A methionine projects from one helix of the target, an SCP2 domain-containing protein from Alphaproteobacteria, and meets side chains from both the third and fourth helices of an 81-residue minibinder. All structures and outcomes described here are predicted by a model, and none is measured.

The target sequence is: MSAIIDDYVTTLTPKARGRIKGLAKLVITDHGSVMLSEKGAQAGDDAADVVLRASDEVFRNILSGEQNPIMAYMSGKLKVEGNVQRALKVSAILTDEA

The binder starts as: MSRRERLERLIYLAEENGIGSEEAVEYARELIRSASDEEAQEILRLFFEVLKEAGVSSEKKLELILWLAQEMIELLEEEEQ

Co-folded model of the target and the binder:
């Protein structure tokens, strides 16, 4: 497991805990993937109800607030597979203060 | 009505009555509720395109897109209770 994925797990756990229903997966292009659930975040590449796919740079800019995730989706920088309503919820969680 | 025509009507209701109006919210929720996962993705993208064609300001386009996205989130949360 890469240090980058470890950092995402640490950063995303407080954001996801108690706030996500079901299972979501973030795929960080060329680095790996992180599973998000009501219990927090965990490295993994399992099946999920929704998948958000982007580069490390895009996810970092979303987390910092420099990139609006809805606009990233509209521009193609963030790709979504699965239920779009759940993806929108995940996106809101990513931008929300933990 | 076509998906485009429904989105044009949503823009009209949101502008005429306000984005928080009962009329606009109810129409948005019906449109979202009736959509498959694939259709819902197309709704957001098509809404963005229709707003561009309608000539609304960049600030208003962002406001309306974020509003529709928020209604999608709220409907999901209500269904999960």
């Amino acid at each position: 497991m890469s240090a980058i994925i470890d950092d995402y797990v640490t950063t995303l756990t407080p954001k996801a805990r108690g706030r996500i229903k079901g299972l979501a997966k973030l795929v960080i292009t060329d680095h790996g993937s992180v599973m998000l659930s009501e219990k927090g975040a965990q490295a993994g590449d399992d099946a999920a109800d929704v998948v958000l796919r982007a580069s490390d740079e895009v996810f970092r800019n979303i987390l910092s607030g420099e990139q609006n995730p809805i606009m990233a989706y509209m521009s193609g920088k963030l790709k979504v597979e699965g239920n779009v309503q759940r993806a929108l919820k995940v996106s809101a969680i990513l931008t929300d203060e933990a | 009505m076509s998906r485009r025509e429904r989105l044009e009507r949503l823009i009209y209701l949101a502008e005429e009555n306000g984005i928080g109006s009962e009329e606009a919210v109810e129409y948005a929720r019906e449109l979202i509720r009736s959509a498959s996962d694939e259709e819902a993705q197309e709704i957001l993208r098509l809404f963005f395109e229709v707003l561009k064609e309608a000539g609304v300001s960049s600030e208003k386009k962002l406001e309306l897109i974020l509003w529709l996205a928020q209604e999608m989130i709220e409907l999901l949360e209500e269904e999960e209770q």

That methionine is the target's M74, which forms a largely nonpolar patch with I70, M71, Y73 and L88. The target's polar Q85 and positively charged K21, R86 and K89 lie to one side. Each trial alters the working design, the best binder so far, and is compared with it.

The first trial changes E to Q at position 80, where the binder's glutamate rests against target K21 and forms a salt bridge with target R86. The predicted effect on binding is a loss. The variant cannot be placed reliably on the target. Glutamine keeps the shape but lacks the charge, which probably matters beside these basic residues.

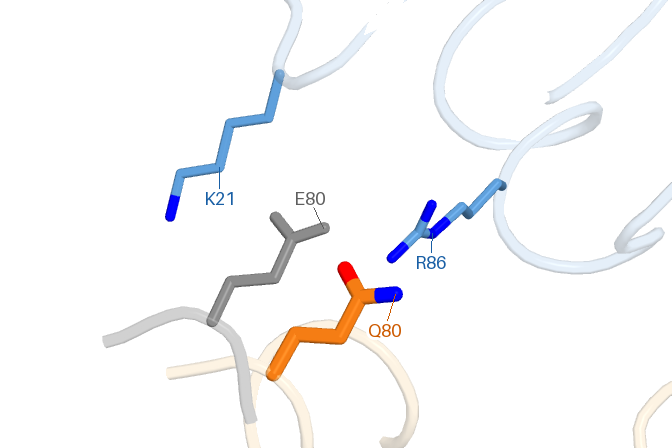
E to Q at position 80 beside target K21 and R86, with the old side chain in gray, the new one in orange and target residues in blue. These views use one predicted model apiece and draw its polar contacts as dashes; the text goes by what most predictions agree on, which may be fewer bonds.

The next mutation is M to Q at position 72. This methionine lies against target Q85 and L88, and its backbone hydrogen-bonds to Q85. With glutamine in place, the binder is expected to bind more loosely. Again no dependable binding arrangement emerges, perhaps because a polar amide is a poor partner for L88.

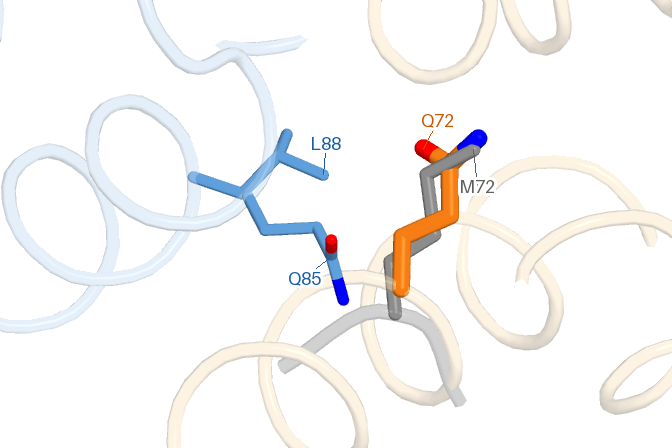
M to Q at position 72, overlaid on the earlier design's pose, with target Q85 and L88.

The change of L to V at position 75 concerns a leucine that only grazes target Q85. The model suggests that it enhances recognition of the target, and it is carried forward. Valine is just as peripheral, but binder Q41 gains a backbone hydrogen bond with target Y73, and binder R45 reaches target M74. The benefit may come indirectly, from a shift in how the helices sit.

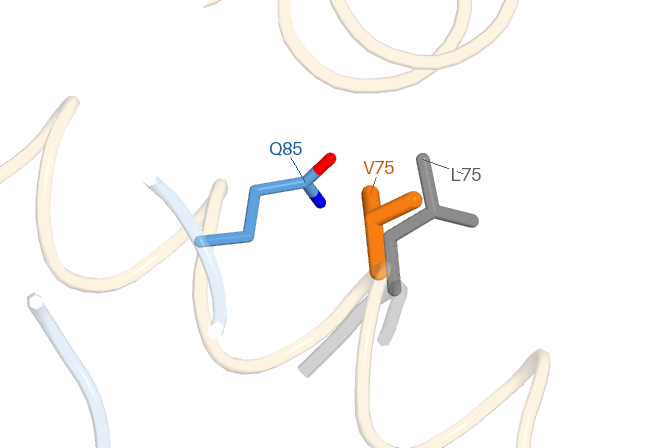
L to V at position 75, with target Q85.

E to M at position 77 replaces a glutamate that forms a salt bridge with target K89. In prediction, this binder falls far short of the working design. It finds no convincing placement. The lost charge pair or a nonpolar side chain at a polar edge could be responsible, and this trial cannot separate the two.

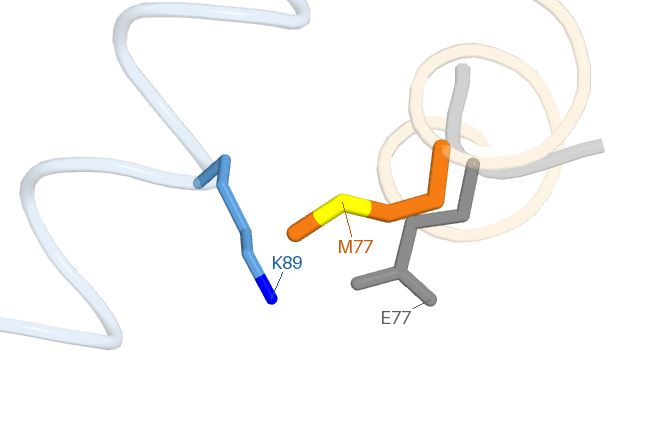
E to M at position 77, overlaid on the earlier design's pose, with target K89.

With L to E at position 62, the residue exchanged is a leucine in contact with target M71. Binding probably improves in this variant, which becomes the working design. Glutamate still touches M71, and binder L66 now does too, while binder R45 loses target M74. These contacts do not readily explain the gain.

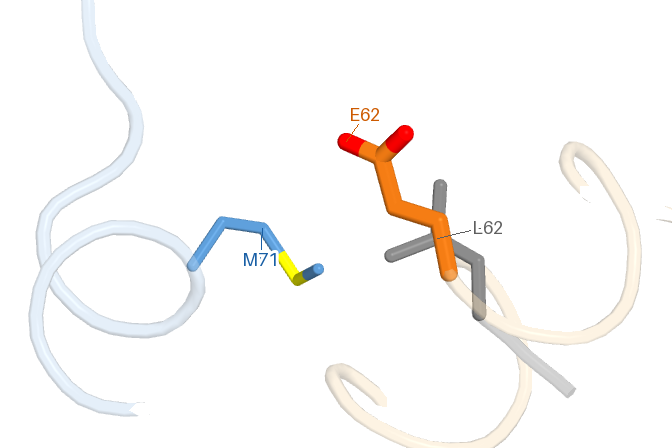
L to E at position 62, with target M71.

The following trial takes I to E at position 73, where the binder's isoleucine sits against target L88 and K89. The mutation gives a severely compromised predicted affinity. Glutamate only brushes target L88, K89 and A92, and forms no salt bridge. The position seems to need a hydrocarbon surface to meet the leucine and the lysine's long stem.

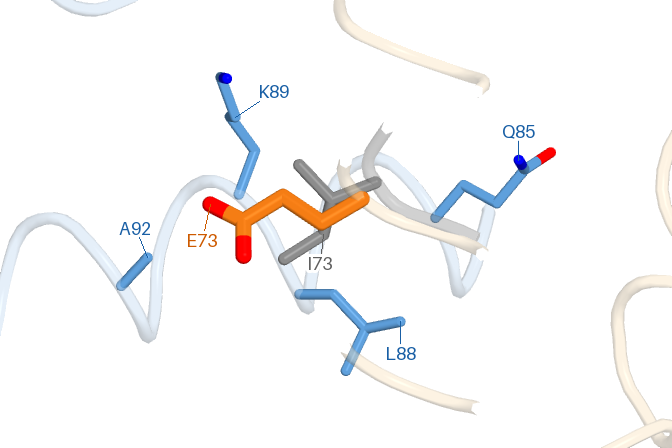
I to E at position 73, with target Q85, L88, K89 and A92.

I to D at position 65 alters one of the binder's contacts with target M74. The computed result is a large loss of binding. The model cannot settle on a position for the variant. Aspartate is short and charged, and shedding its water to lie against methionine is likely to be costly.

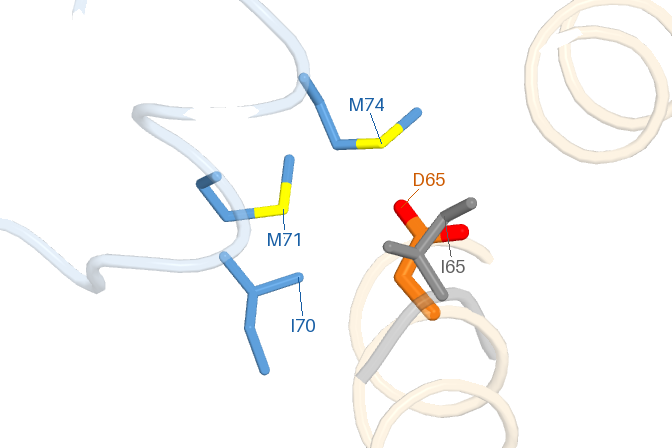
I to D at position 65, overlaid on the earlier design's pose, with target I70, M71 and M74.

On the third helix, R to H at position 45 replaces an arginine lying against target Y73. Once histidine is in place, the binder is predicted to hold the target more tightly, and the mutation is kept. The new side chain touches both Y73 and M74 of the target. A compact ring may fit this tyrosine and methionine pair better than a long, flexible cation.

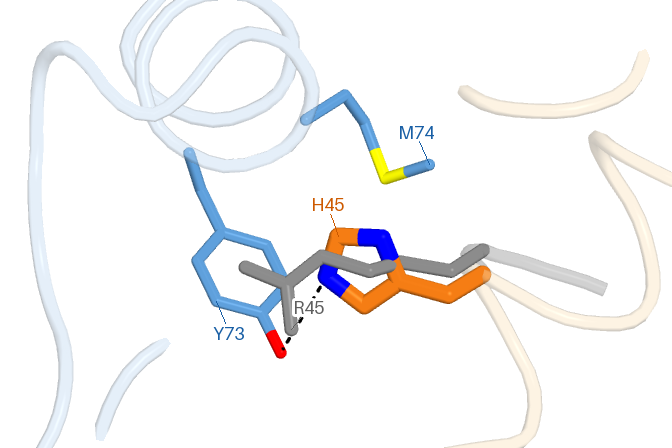
R to H at position 45, with target Y73 and M74.

One trial combines A to L at position 40 with L to K at position 76. The alanine scarcely reaches target V84, while the leucine contacts target Q85 and R86. The model suggests that the pair greatly hinders recognition. Binder L40 only skims target V84 and Q85, and binder K76 keeps Q85 but not R86. Despite new hydrogen bonds elsewhere, binder M72 loses its hold on target Q85, and binder L44 leaves target L88. Neither mutation can be blamed individually from this result.

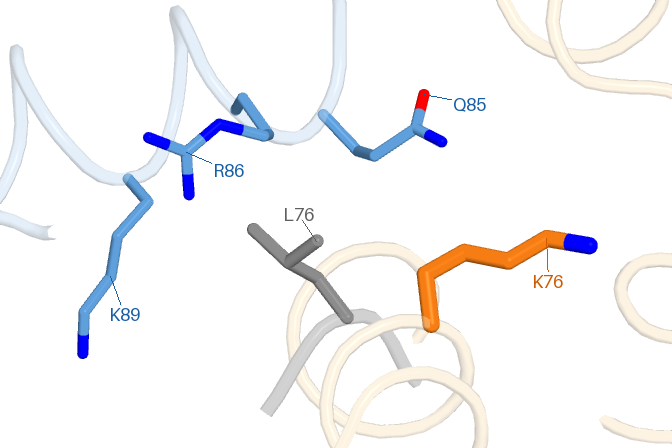
L to K at position 76, with target Q85, R86 and K89.

Another pairing is F to W at position 48 with L to I at position 66. At this stage the phenylalanine touches target M74, and the leucine touches target I70 and M71. The variant is predicted to outperform the working design, and both mutations are carried forward. Binder W48 spans target M71 and M74, while binder I66 adds target N68 to the leucine's contacts. Broader coverage of the patch plausibly explains the gain, though the credit cannot be divided.

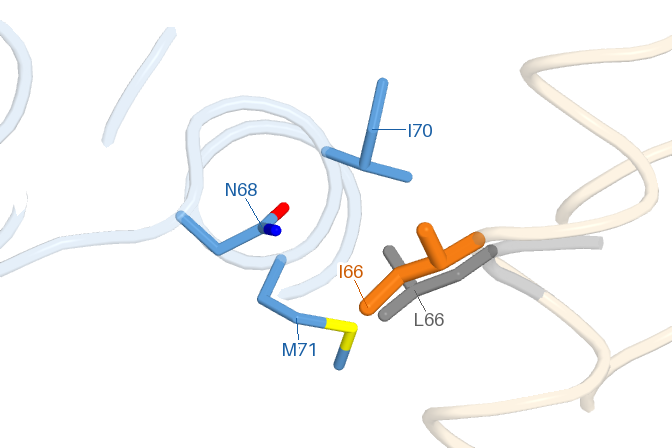
L to I at position 66, with target N68, I70 and M71.

L to K at position 76 is then tried alone, the leucine now contacting target Q85, R86 and K89. Binding probably deteriorates. Lysine retains Q85 and R86 but loses K89, and binder L44 parts from target Y73 and L88. A positive charge among basic target residues is a likely liability, consistent with the earlier double mutant.

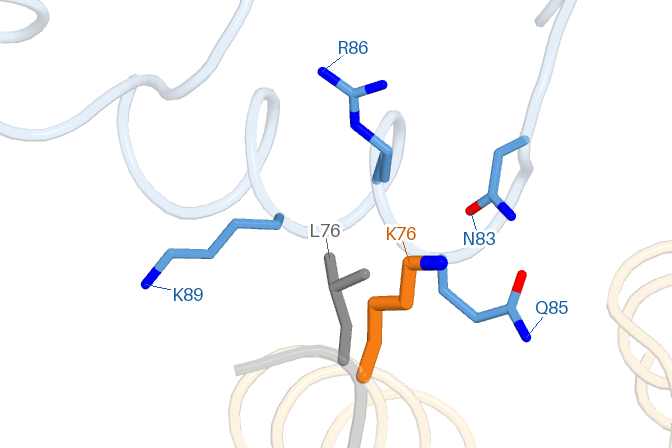
L to K at position 76, with target N83, Q85, R86 and K89.

M to T at position 72 returns to the methionine that touches target Q85 and L88 and hydrogen-bonds to Q85 through its backbone. The mutation lowers the modelled affinity. Threonine still reaches both residues, but the hydrogen bond disappears, and binder I73 and L76 lose target K89 and R86, respectively. Together with the glutamine result, this suggests a preference for a long, nonpolar side chain.

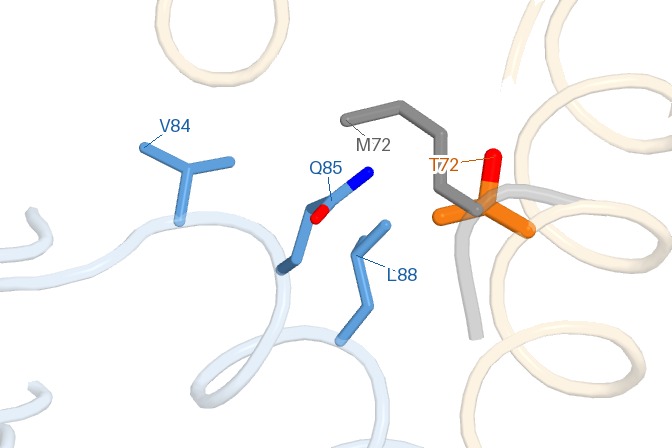
M to T at position 72, with target V84, Q85 and L88.

E to K at position 77 reverses the charge of the glutamate that rests against target K89 and forms a salt bridge with it. The prediction is essentially no change in binding, and the working design keeps its glutamate. Lysine makes no persistent contact with the target. The salt bridge therefore seems dispensable in this design, and the earlier methionine result may reflect lost polarity more than a lost charge pair.

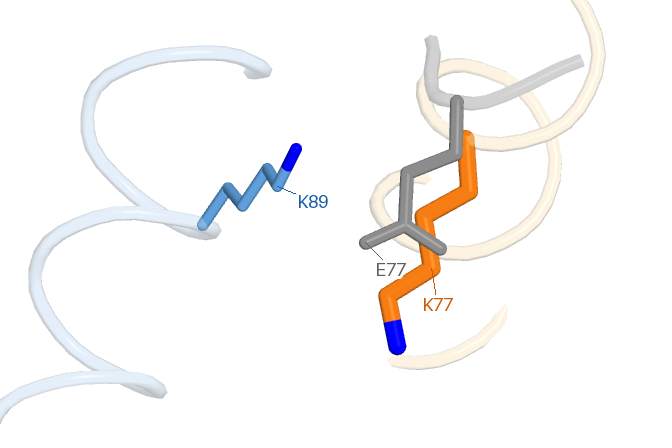
E to K at position 77, with target K89.

L to W at position 44 enlarges a side chain in contact with target Y73, M74 and L88. With tryptophan, the binder is expected to bind much as before, so leucine stays. The ring additionally reaches target I70 and V84, but binder Q41 loses its hydrogen bond to the backbone of target G82 and its contact with V84, and binder H45 loses target M74. The gains and losses may simply cancel.

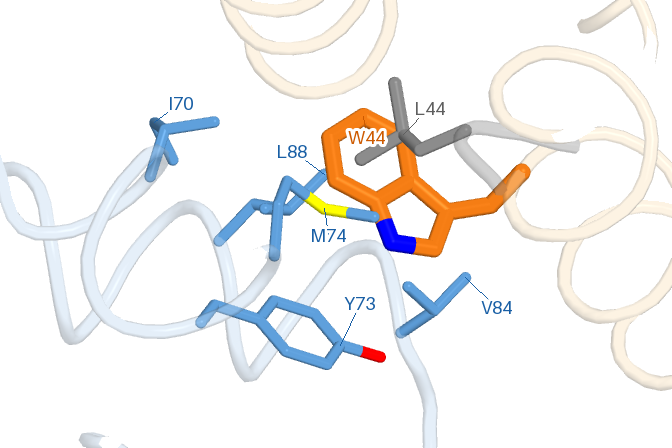
L to W at position 44, with target I70, Y73, M74, V84 and L88.

I to F at position 66 exchanges the isoleucine that meets target N68, I70 and M71. The model suggests that this hinders recognition. Phenylalanine only grazes N68 and I70, and binder L44 and I65 both lose target M74. The rigid ring apparently fits less well than the branched chains of leucine or isoleucine.

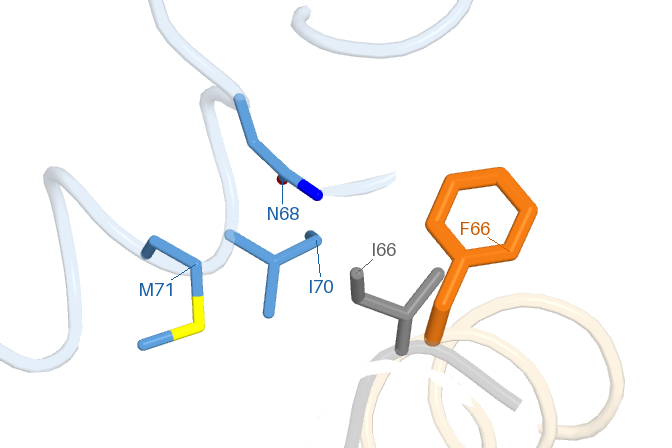
I to F at position 66, with target N68, I70 and M71.

A to L at position 69 replaces a small residue set against target I70. This binder is predicted to underperform the working design by a wide margin. Leucine reaches target L88 as well as I70, but binder L44 loses target Y73, M74 and L88 and meets V84 instead. The extra bulk probably pushes the neighboring helix off the patch.

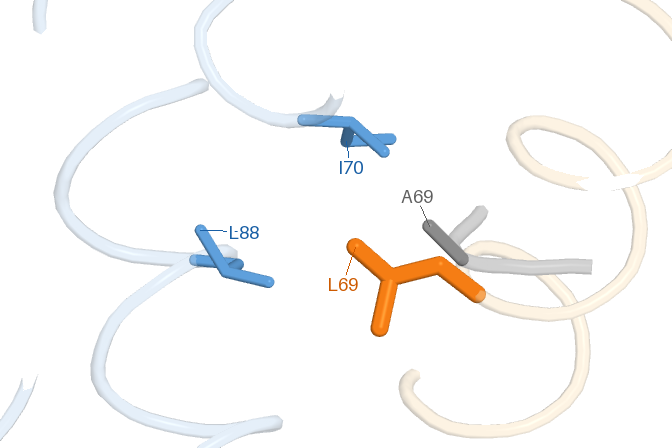
A to L at position 69, with target I70 and L88.

The best design overall carries R to H at position 45, F to W at 48, L to E at 62, L to I at 66 and L to V at 75. It is predicted to bind far better than the starting design, with a confidently modelled interface.

Its sequence is: MSRRERLERLIYLAEENGIGSEEAVEYARELIRSASDEEAQEILHLFWEVLKEAGVSSEKKEELIIWLAQEMIEVLEEEEQ

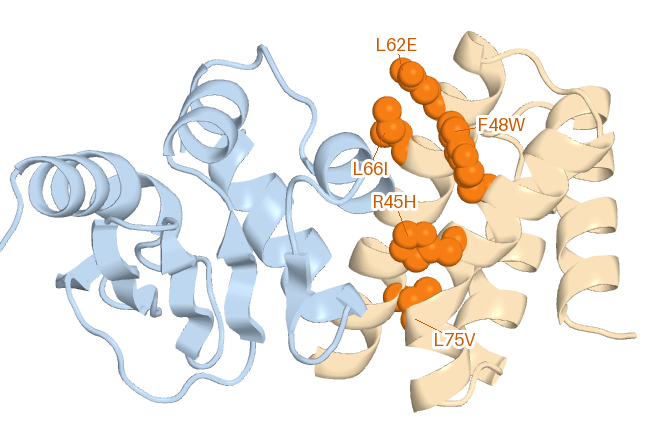
The final complex, with the target in pale blue, the binder in pale orange and side chains that differ from the start as orange spheres.

The predictions favor a binder that covers the target's I70, M71, Y73, M74 and L88 with closely fitted, mostly nonpolar side chains. On the binder's third helix, this means leucine or tryptophan at 44 and histidine at 45, with Q41 hydrogen-bonding to the backbone of target G82. Tryptophan at 48 is favored together with isoleucine at 66. On the fourth helix, the preferred residues are isoleucine at 65 and 73, a small alanine at 69, methionine at 72 and leucine at 76. At the margins, glutamate at 80 complements target K21 and R86, position 77 accepts either charge, and glutamate at 62 and valine at 75 help for less evident reasons.

The predictions disfavor acidic residues at binder positions 65 and 73, polar ones at 72, lysine at 76, methionine at 77 and loss of the charge at 80. Added bulk at 66 or 69 is also best avoided, since it appears to cost the neighboring side chains their contact with the target's M74.